# Minibinder substitutions against a threonine synthase N-terminal domain-containing protein

The target is a threonine synthase N-terminal domain-containing protein from Pseudomonadota.

Target sequence: MKFVSTRGRAPSLSFADTILTGLASDGGLYVPESLPQFSRDDIAAMVGMDYEQLAFTIIRPFVGGT

Starting binder sequence: DSSRRIHLTVFIFPLRAGGGPLVYAAVVIFYDDDDPDVANVGMVFYEPSTSDDDLREAFRIVFSQALDDDDVDDAVDRAVRAVRQ

Predicted complex (target, then binder):
Amino acid sequence: MKFVSTRGRAPSLSFADTILTGLASDGGLYVPESLPQFSRDDIAAMVGMDYEQLAFTIIRPFVGGT
Amino acid sequence: DSSRRIHLTVFIFPLRAGGGPLVYAAVVIFYDDDDPDVANVGMVFYEPSTSDDDLREAFRIVFSQALDDDDVDDAVDRAVRAVRQ
Repeated sequence: MKFVSTRGRAPSLSFADTILTGLASDGGLYVPESLPQFSRDDIAAMVGMDYEQLAFTIIRPFVGGT
Repeated sequence: DSSRRIHLTVFIFPLRAGGGPLVYAAVVIFYDDDDPDVANVGMVFYEPSTSDDDLREAFRIVFSQALDDDDVDDAVDRAVRAVRQ
């Protein structure tokens, strides 16, 4: 997943590079360029997860790829 | 309740990687009553000093990817309130 600045004047970054950088060099914030989706089954599987499991499940789609 | 158009849950994760600055990720999970079988997941990275106006701008970009314009303002207000609790 690539992340883009809200002000559009900073390079796109991976999730990991976004965390290392923090805010965008143009003063904007980083947001994902597309939205992952959870199905009804995905949401049902989250019921009963503890906090760490839930955080991993939610964040995982953003960490993968480039 | 089916009377609500947009269902929204917000998670806030403090993130720090290898001596980098303290950054938060506000994660929004939301779906429309018209399409309850699919939830969208958005994210905004921010710092403690980020202004409400900058947060609103970022959340607007996120919510506008999936919501009609009429619903975006309410979702943005709710997300910013959740971040600032």

All structures here are models, and every effect on binding is a computed estimate that no experiment has tested.

## The sheet and its loops

Trial 1 makes four substitutions in the starting binder: F to Y at position 11, V to Q at 38, G to F at 42 and M to Y at 43. On the target, F11 touches L54 and I58, V38 meets Q37, G42 grazes L35 and F62, and M43 sits among F3, F15, P32 and F62. The set is predicted to weaken binding greatly, so the start remains the template, the best design so far. No reliable bound arrangement emerges. Adjacent new rings may crowd the third strand, but no substitution is isolated.

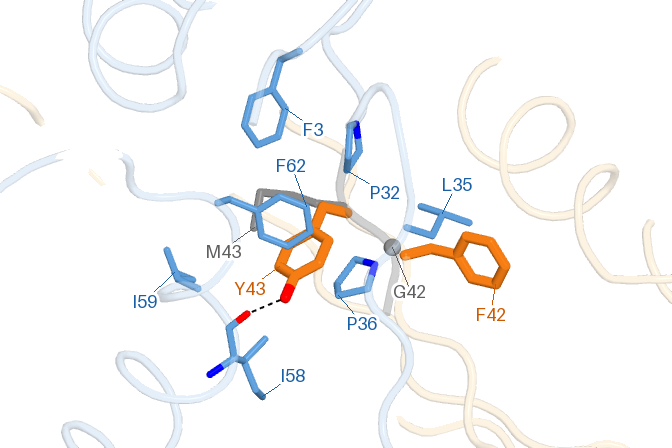
M to Y at position 43 and G to F at 42 (old side chains gray, new orange), with target residues including F3, P32, L35 and F62 in blue. Dashes in these pictures mark polar contacts in a single prediction; only those that persist from model to model count as bonds in the text.

Trial 2 changes G to R at position 20, V to I at 23, V to R at 38 and V to A at 44. Loop residue G20 has no lasting contact, while in the sheet V23 brushes target I19 and G22, V38 rests on target Q37, and V44 skims target L29, Y30 and V31. Binding is predicted to strengthen, and all four enter the template. I23 now presses against target G22, R20 stays free, and R38 and A44 touch the target only lightly. Binder E57 gains target T6, while binder A17 loses target L20. The larger isoleucine may improve packing, though its share is unknown.

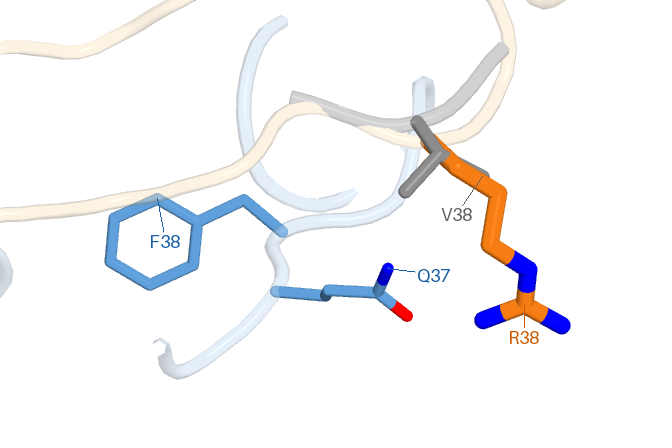
V to R at position 38, beside target Q37 and F38.

Trial 3 combines F to K at position 13, V to A at 27, D to Q at 37 and Y to H at 46. F13 covers target Y51, A55, I58 and I59, and V27 also meets that I58. D37 holds target R40 through a salt bridge and a backbone hydrogen bond, while Y46 has no consistent partner. Predicted binding is about unchanged, and the template stays. K13 retains only target I59, A27 loosens, and Q37 loses the salt bridge. New contacts from binder F11 to target Y51 and binder E57 to target R7 may compensate.

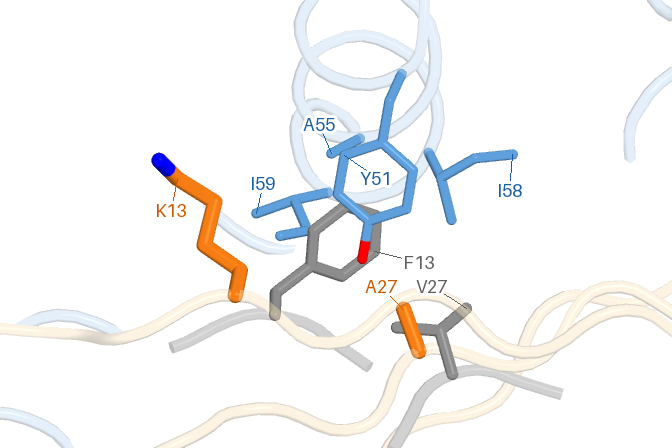
F to K at position 13 and V to A at 27, with target Y51, A55, I58 and I59.

Trial 4 reverts A to V at position 44, where alanine grazes target Y30 and V31. This is predicted to make little difference, and alanine stays. Valine adds only a light touch on target L29, suggesting that the gain in trial 2 comes from elsewhere in that set.

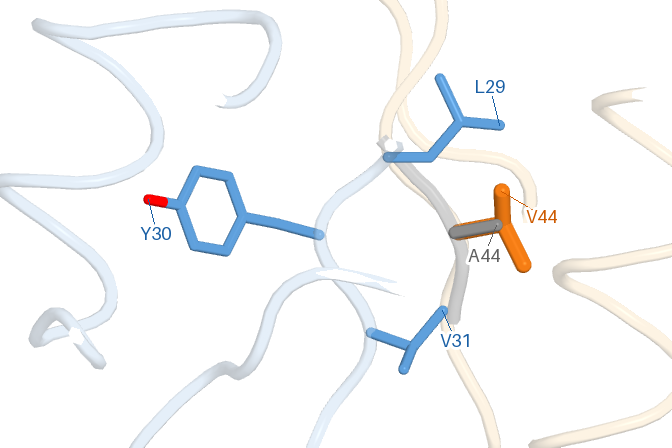
A to V at position 44, near target L29, Y30 and V31.

Trial 5 changes F to Y at position 11, on the first strand against target L54 and I58. The substitution is predicted to strengthen binding and joins the template. Tyrosine keeps the same partners, so its own contacts do not explain the gain. A subtle repositioning may help, since binder A17, I29 and E57 gain contact with target I19, F38 and R7, respectively. The loss in trial 1 therefore probably stems from its other substitutions.

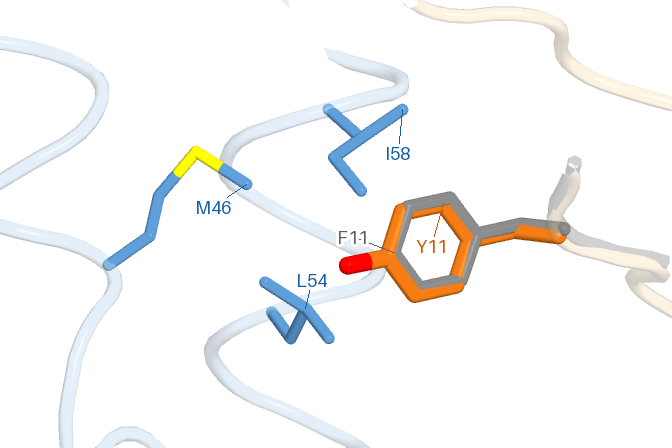
F to Y at position 11, with target M46, L54 and I58.

## The first helix and the third strand

Trial 6 changes Q to R at position 65, a helix residue that hydrogen-bonds to the backbone of target P32 and leans on target L35. Predicted binding holds steady, and glutamine stays. Arginine preserves those interactions and reaches target E33, while binder N40 picks up target L35. Either long polar side chain seems able to serve the backbone here.

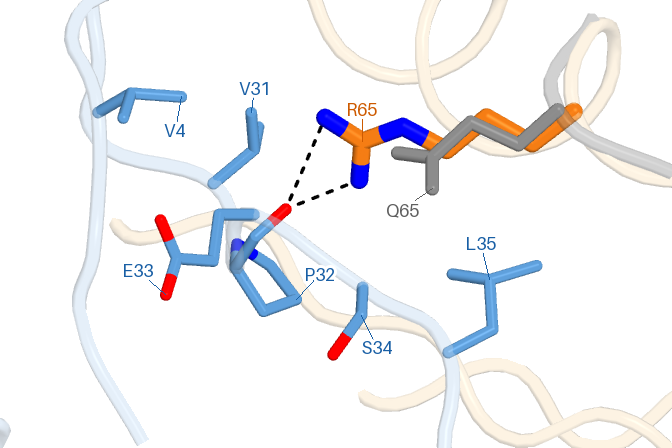
Q to R at position 65, with target residues including P32, E33 and L35.

Trial 7 brings P to R at position 14, D to N at 37, A to L at 39 and Q to H at 65. P14 skims target Y51, D37 pairs with target R40, and Q65 meets target P32 and L35. A39 bonds backbone to backbone with target F38 and touches target I43. Together they are predicted to weaken binding sharply and are dropped. L39 adds packing on target F38, but the salt bridge to R40 and the bond to P32 disappear. Binder Y11 loses target L54 and I58, and binder F13 also loses that I58. Leucine may wedge the sheet away, though it is not tested alone.

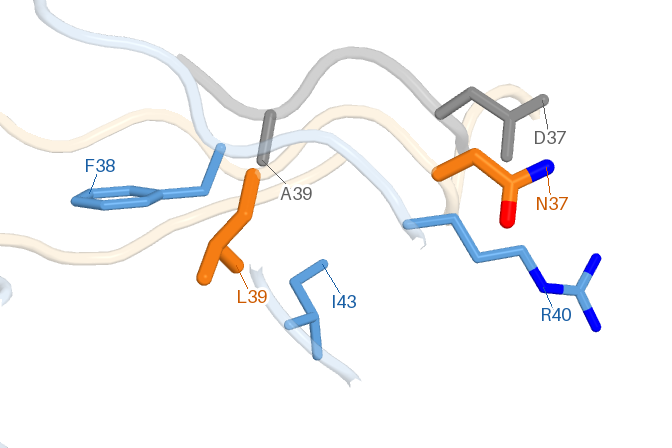
A to L at position 39 and D to N at 37, with target F38, R40 and I43.

Trial 8 changes D to S at position 37, A to F at 44, F to K at 45 and T to F at 50. D37 pairs with target R40, A44 brushes target Y30 and V31, and T50 touches target L29. F45 nestles among target F3, F15, T18 and Y30, sharing a backbone hydrogen bond with the last. Binding is predicted to weaken greatly, so the template stands. K45 keeps only glancing contacts and loses that bond, and S37 gives up the salt bridge. Binder L15 and A17 leave target I19, and binder I23 leaves target G22. A charge in a largely hydrophobic site is one plausible cause, and the bulk of F44 against target V31 is another.

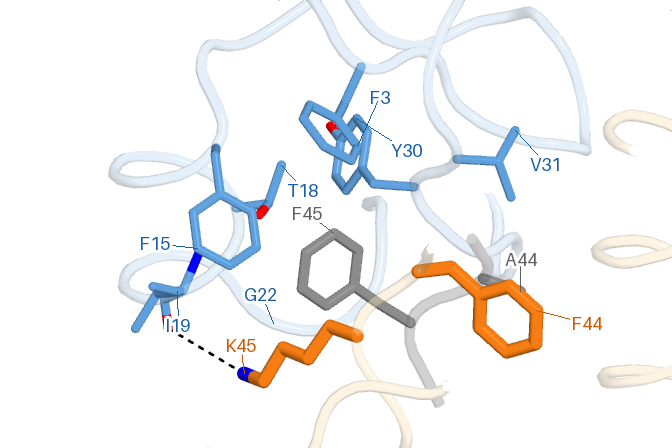
F to K at position 45 and A to F at 44, with target residues including F3, F15, T18, Y30 and V31.

Trial 9 isolates A to F at position 44, next to target Y30 and V31. It is predicted to weaken binding severely and is discarded. The ring lands on target L29, and the binder helix gains some packing, but binder F13 loses target I59 and binder L15 and A17 lose target I19. Since alanine and valine both fit, the ring probably exceeds the available room and shifts the sheet.

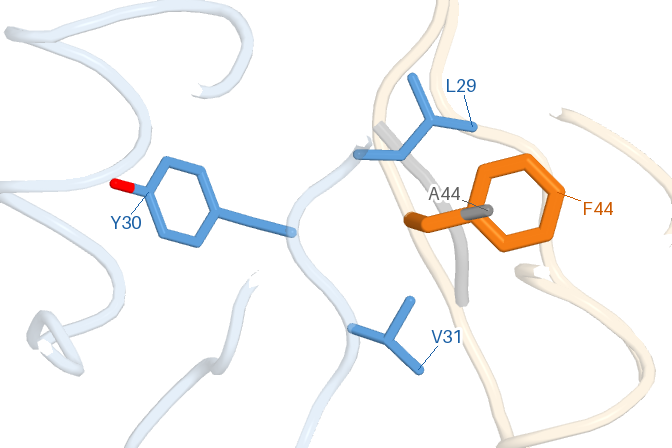
A to F at position 44, with target L29, Y30 and V31.

Trial 10 changes T to S at position 50, a loop residue resting on target L29. The prediction hardly moves, and threonine stays. Serine only brushes target L23 and L29, but binder D54 now reaches that L29, perhaps making up for the missing methyl group.

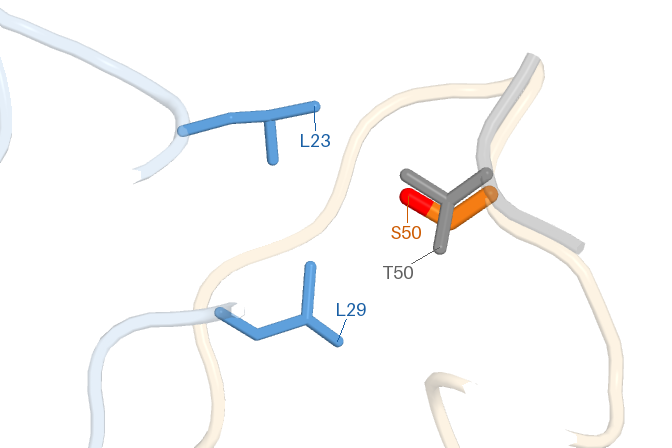
T to S at position 50, near target L23 and L29.

## The strands and neighboring loops

Trial 11 combines S to R at position 3, R to T at 38, F to M at 45 and D to A at 70. S3 and D70 lack stable contacts, R38 grazes target Q37 and F38, and F45 lies against target F3, F15, T18 and Y30. Binding is predicted to stay much the same, and none is kept. T38 rests on target Q37. M45 gives up packing on target Y30 but keeps the backbone bond and its other partners, probably because methionine is also large and nonpolar.

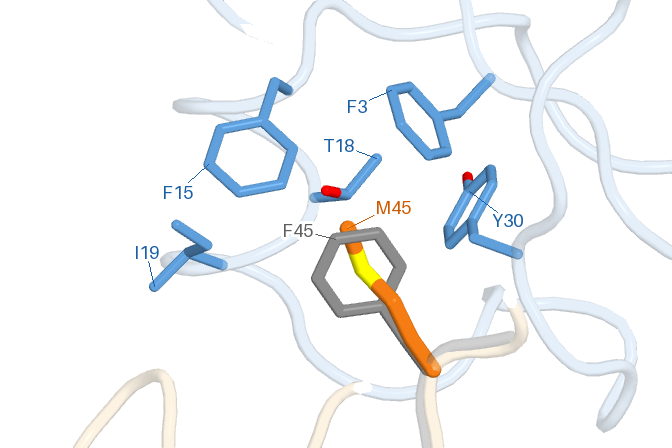
F to M at position 45, with target F3, F15, T18, I19 and Y30.

Trial 12 repeats A to V at position 44, beside target Y30 and V31, now with Y11 in the template. Predicted binding is again level, and alanine remains. Valine lightly touches target L29 as well, apparently without crowding.

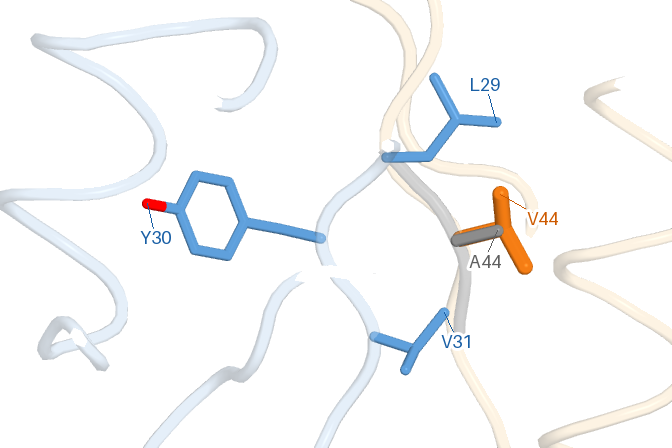
A to V at position 44, alongside target L29, Y30 and V31.

Trial 13 changes A to I at position 17, F to V at 30, A to K at 39 and A to D at 58. A17 touches target I19 and L20, F30 target L35, A39 target F38 and I43, and A58 target L29. The combination is predicted to weaken binding drastically and is dropped. The model cannot place the binder with confidence. Charges replacing small nonpolar side chains at 39 and 58 could be responsible, but the effects cannot be separated.

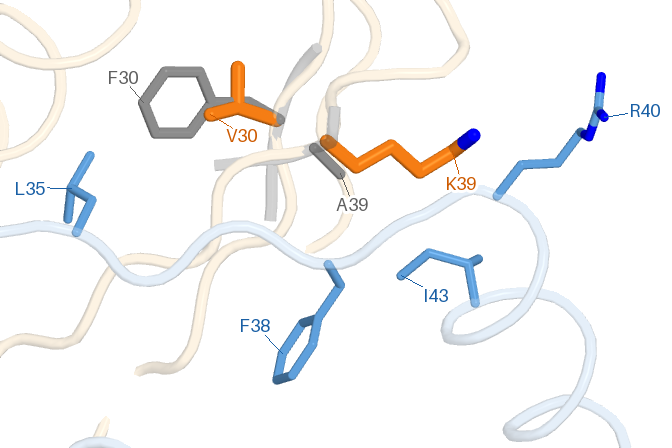
A to K at position 39 and F to V at 30, with target L35, F38, R40 and I43.

Trial 14 makes F to M at position 45 alone, among target F3, F15, T18 and Y30. No appreciable change in binding is predicted, so phenylalanine stays. As in trial 11, methionine preserves most of the packing, while binder L15 gains target F15 and binder R16 bonds to the backbone of target I19 and L20. These gains may offset binder A17 losing target I19 and binder E57 losing target R7.

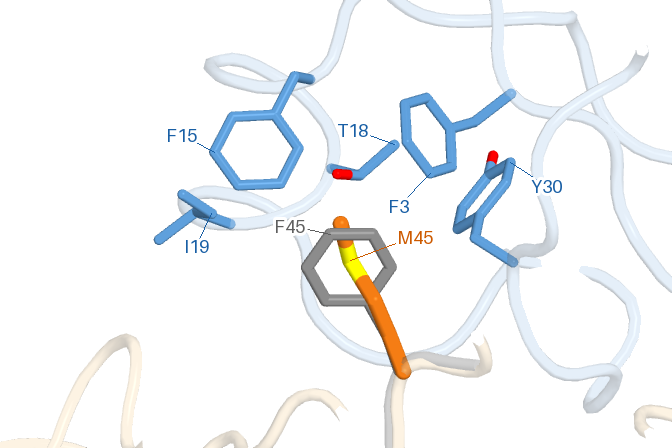
F to M at position 45, among target F3, F15, T18, I19 and Y30.

## Around the target's arginines

Trial 15 changes D to N at position 37, the loop partner of target R40. Predicted binding is essentially unaffected, and aspartate stays. Asparagine keeps the backbone hydrogen bond without the salt bridge, so the charge appears dispensable, consistent with trial 3.

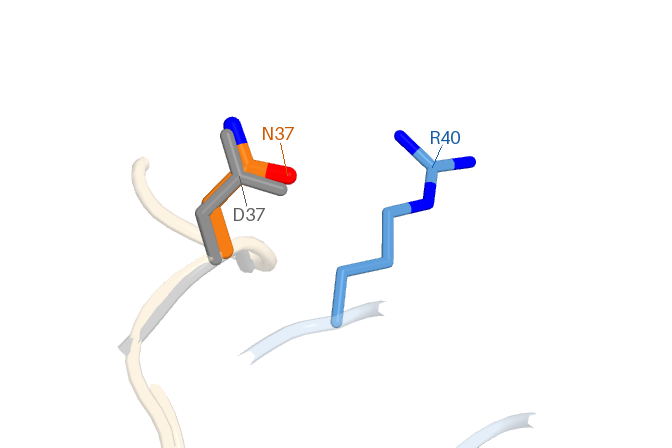
D to N at position 37, with target R40.

Trial 16 changes E to W at position 57, a helix residue that touches target T6 and forms a salt bridge with target R7. The design is predicted to bind about as well as the template and is not kept. Tryptophan lies against T6 and hydrogen-bonds to its backbone, which may balance the lost charge pair.

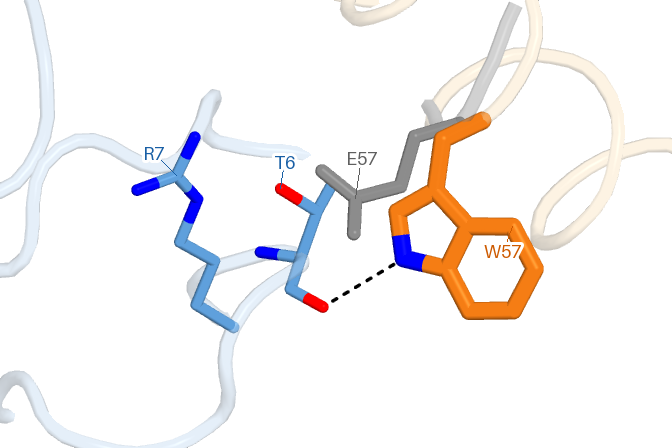
E to W at position 57, with target T6 and R7.

Trial 17 changes D to Q at position 54, which also forms a salt bridge from the helix to target R7. Binding is predicted neither to strengthen nor to weaken noticeably, and aspartate remains. Glutamine instead bonds to the backbone of target G27 and touches target L29, apparently an even trade.

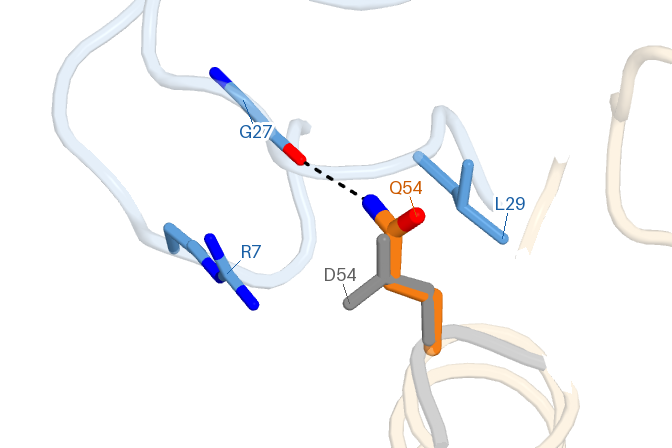
D to Q at position 54, with target R7, G27 and L29.

## The interface alanines

Trial 18 changes A to S at position 39, which bonds to the backbone of target F38 and rests on target I43. This is predicted to weaken binding, so alanine stays. Serine keeps both interactions, although binder E57 loses packing on target R7. The local contacts do not explain the loss, but burying a hydroxyl beside nonpolar side chains may be costly.

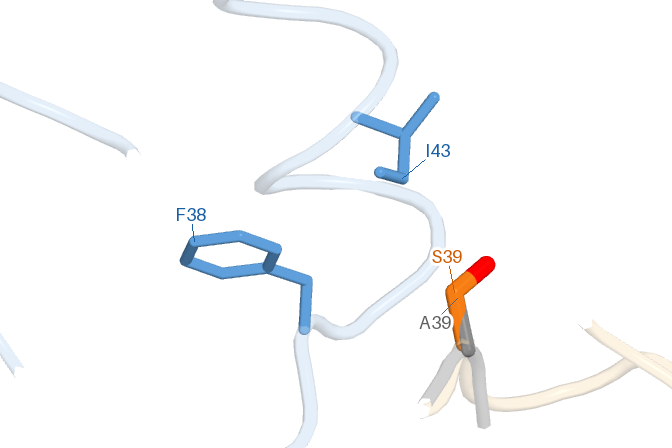
A to S at position 39, with target F38 and I43.

Trial 19 changes A to W at position 17, A to M at 39, A to L at 58 and A to F at 66. A17 meets target I19 and L20, A39 target F38 and I43, and A58 target L29, while A66 skims target L35. Binding is predicted to weaken greatly, and the set is discarded. No dependable complex is modeled. Every substitution adds bulk, so crowding is likely, though its location is unknown.

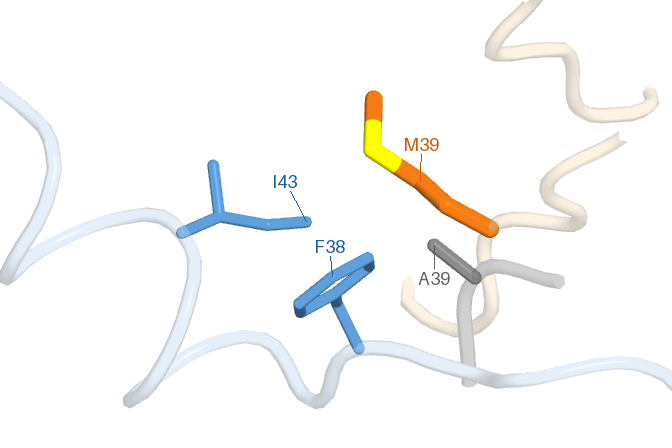
A to M at position 39, with target F38 and I43.

## The whole interface

The best design is the template from trial 5, which is predicted to bind far more strongly than the start and has a confidently modeled interface. It carries F to Y at position 11, G to R at 20, V to I at 23, V to R at 38 and V to A at 44.

Final binder sequence: DSSRRIHLTVYIFPLRAGGRPLIYAAVVIFYDDDDPDRANVGMAFYEPSTSDDDLREAFRIVFSQALDDDDVDDAVDRAVRAVRQ

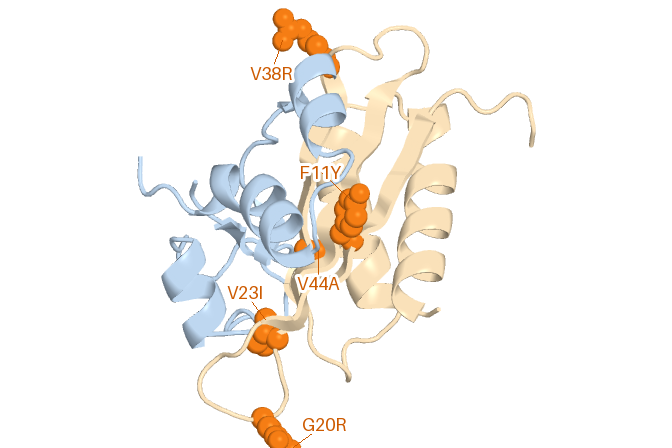
The final complex, with the target pale blue, the binder pale orange and side chains that differ from the start as orange spheres.

The predictions favor backbone pairing supported by hydrophobic packing. Binder positions 37, 39, 41 and 45 hydrogen-bond to the backbone of target R40, F38, P36 and Y30, respectively. Nonpolar side chains at 41, 43 and 45 meet the target's phenylalanines, with either phenylalanine or methionine serving at 45. Binder Y11, F13, V27 and I29 cover the target helix around I58, and tyrosine at 11 is the only substitution predicted to help when made alone.

The polar contacts appear more forgiving: the salt bridges from binder positions 37, 54 and 57 can each be given up individually, and 65 accepts glutamine or arginine. Small side chains need more care, with the predictions favoring alanine at 39 and alanine or valine at 44. They disfavor serine at 39 and phenylalanine at 44. Less certainly, because the evidence comes from combined substitutions, they also disfavor lysine at 45, rings at 42 and 43, and bulk or charge at 39 and 58.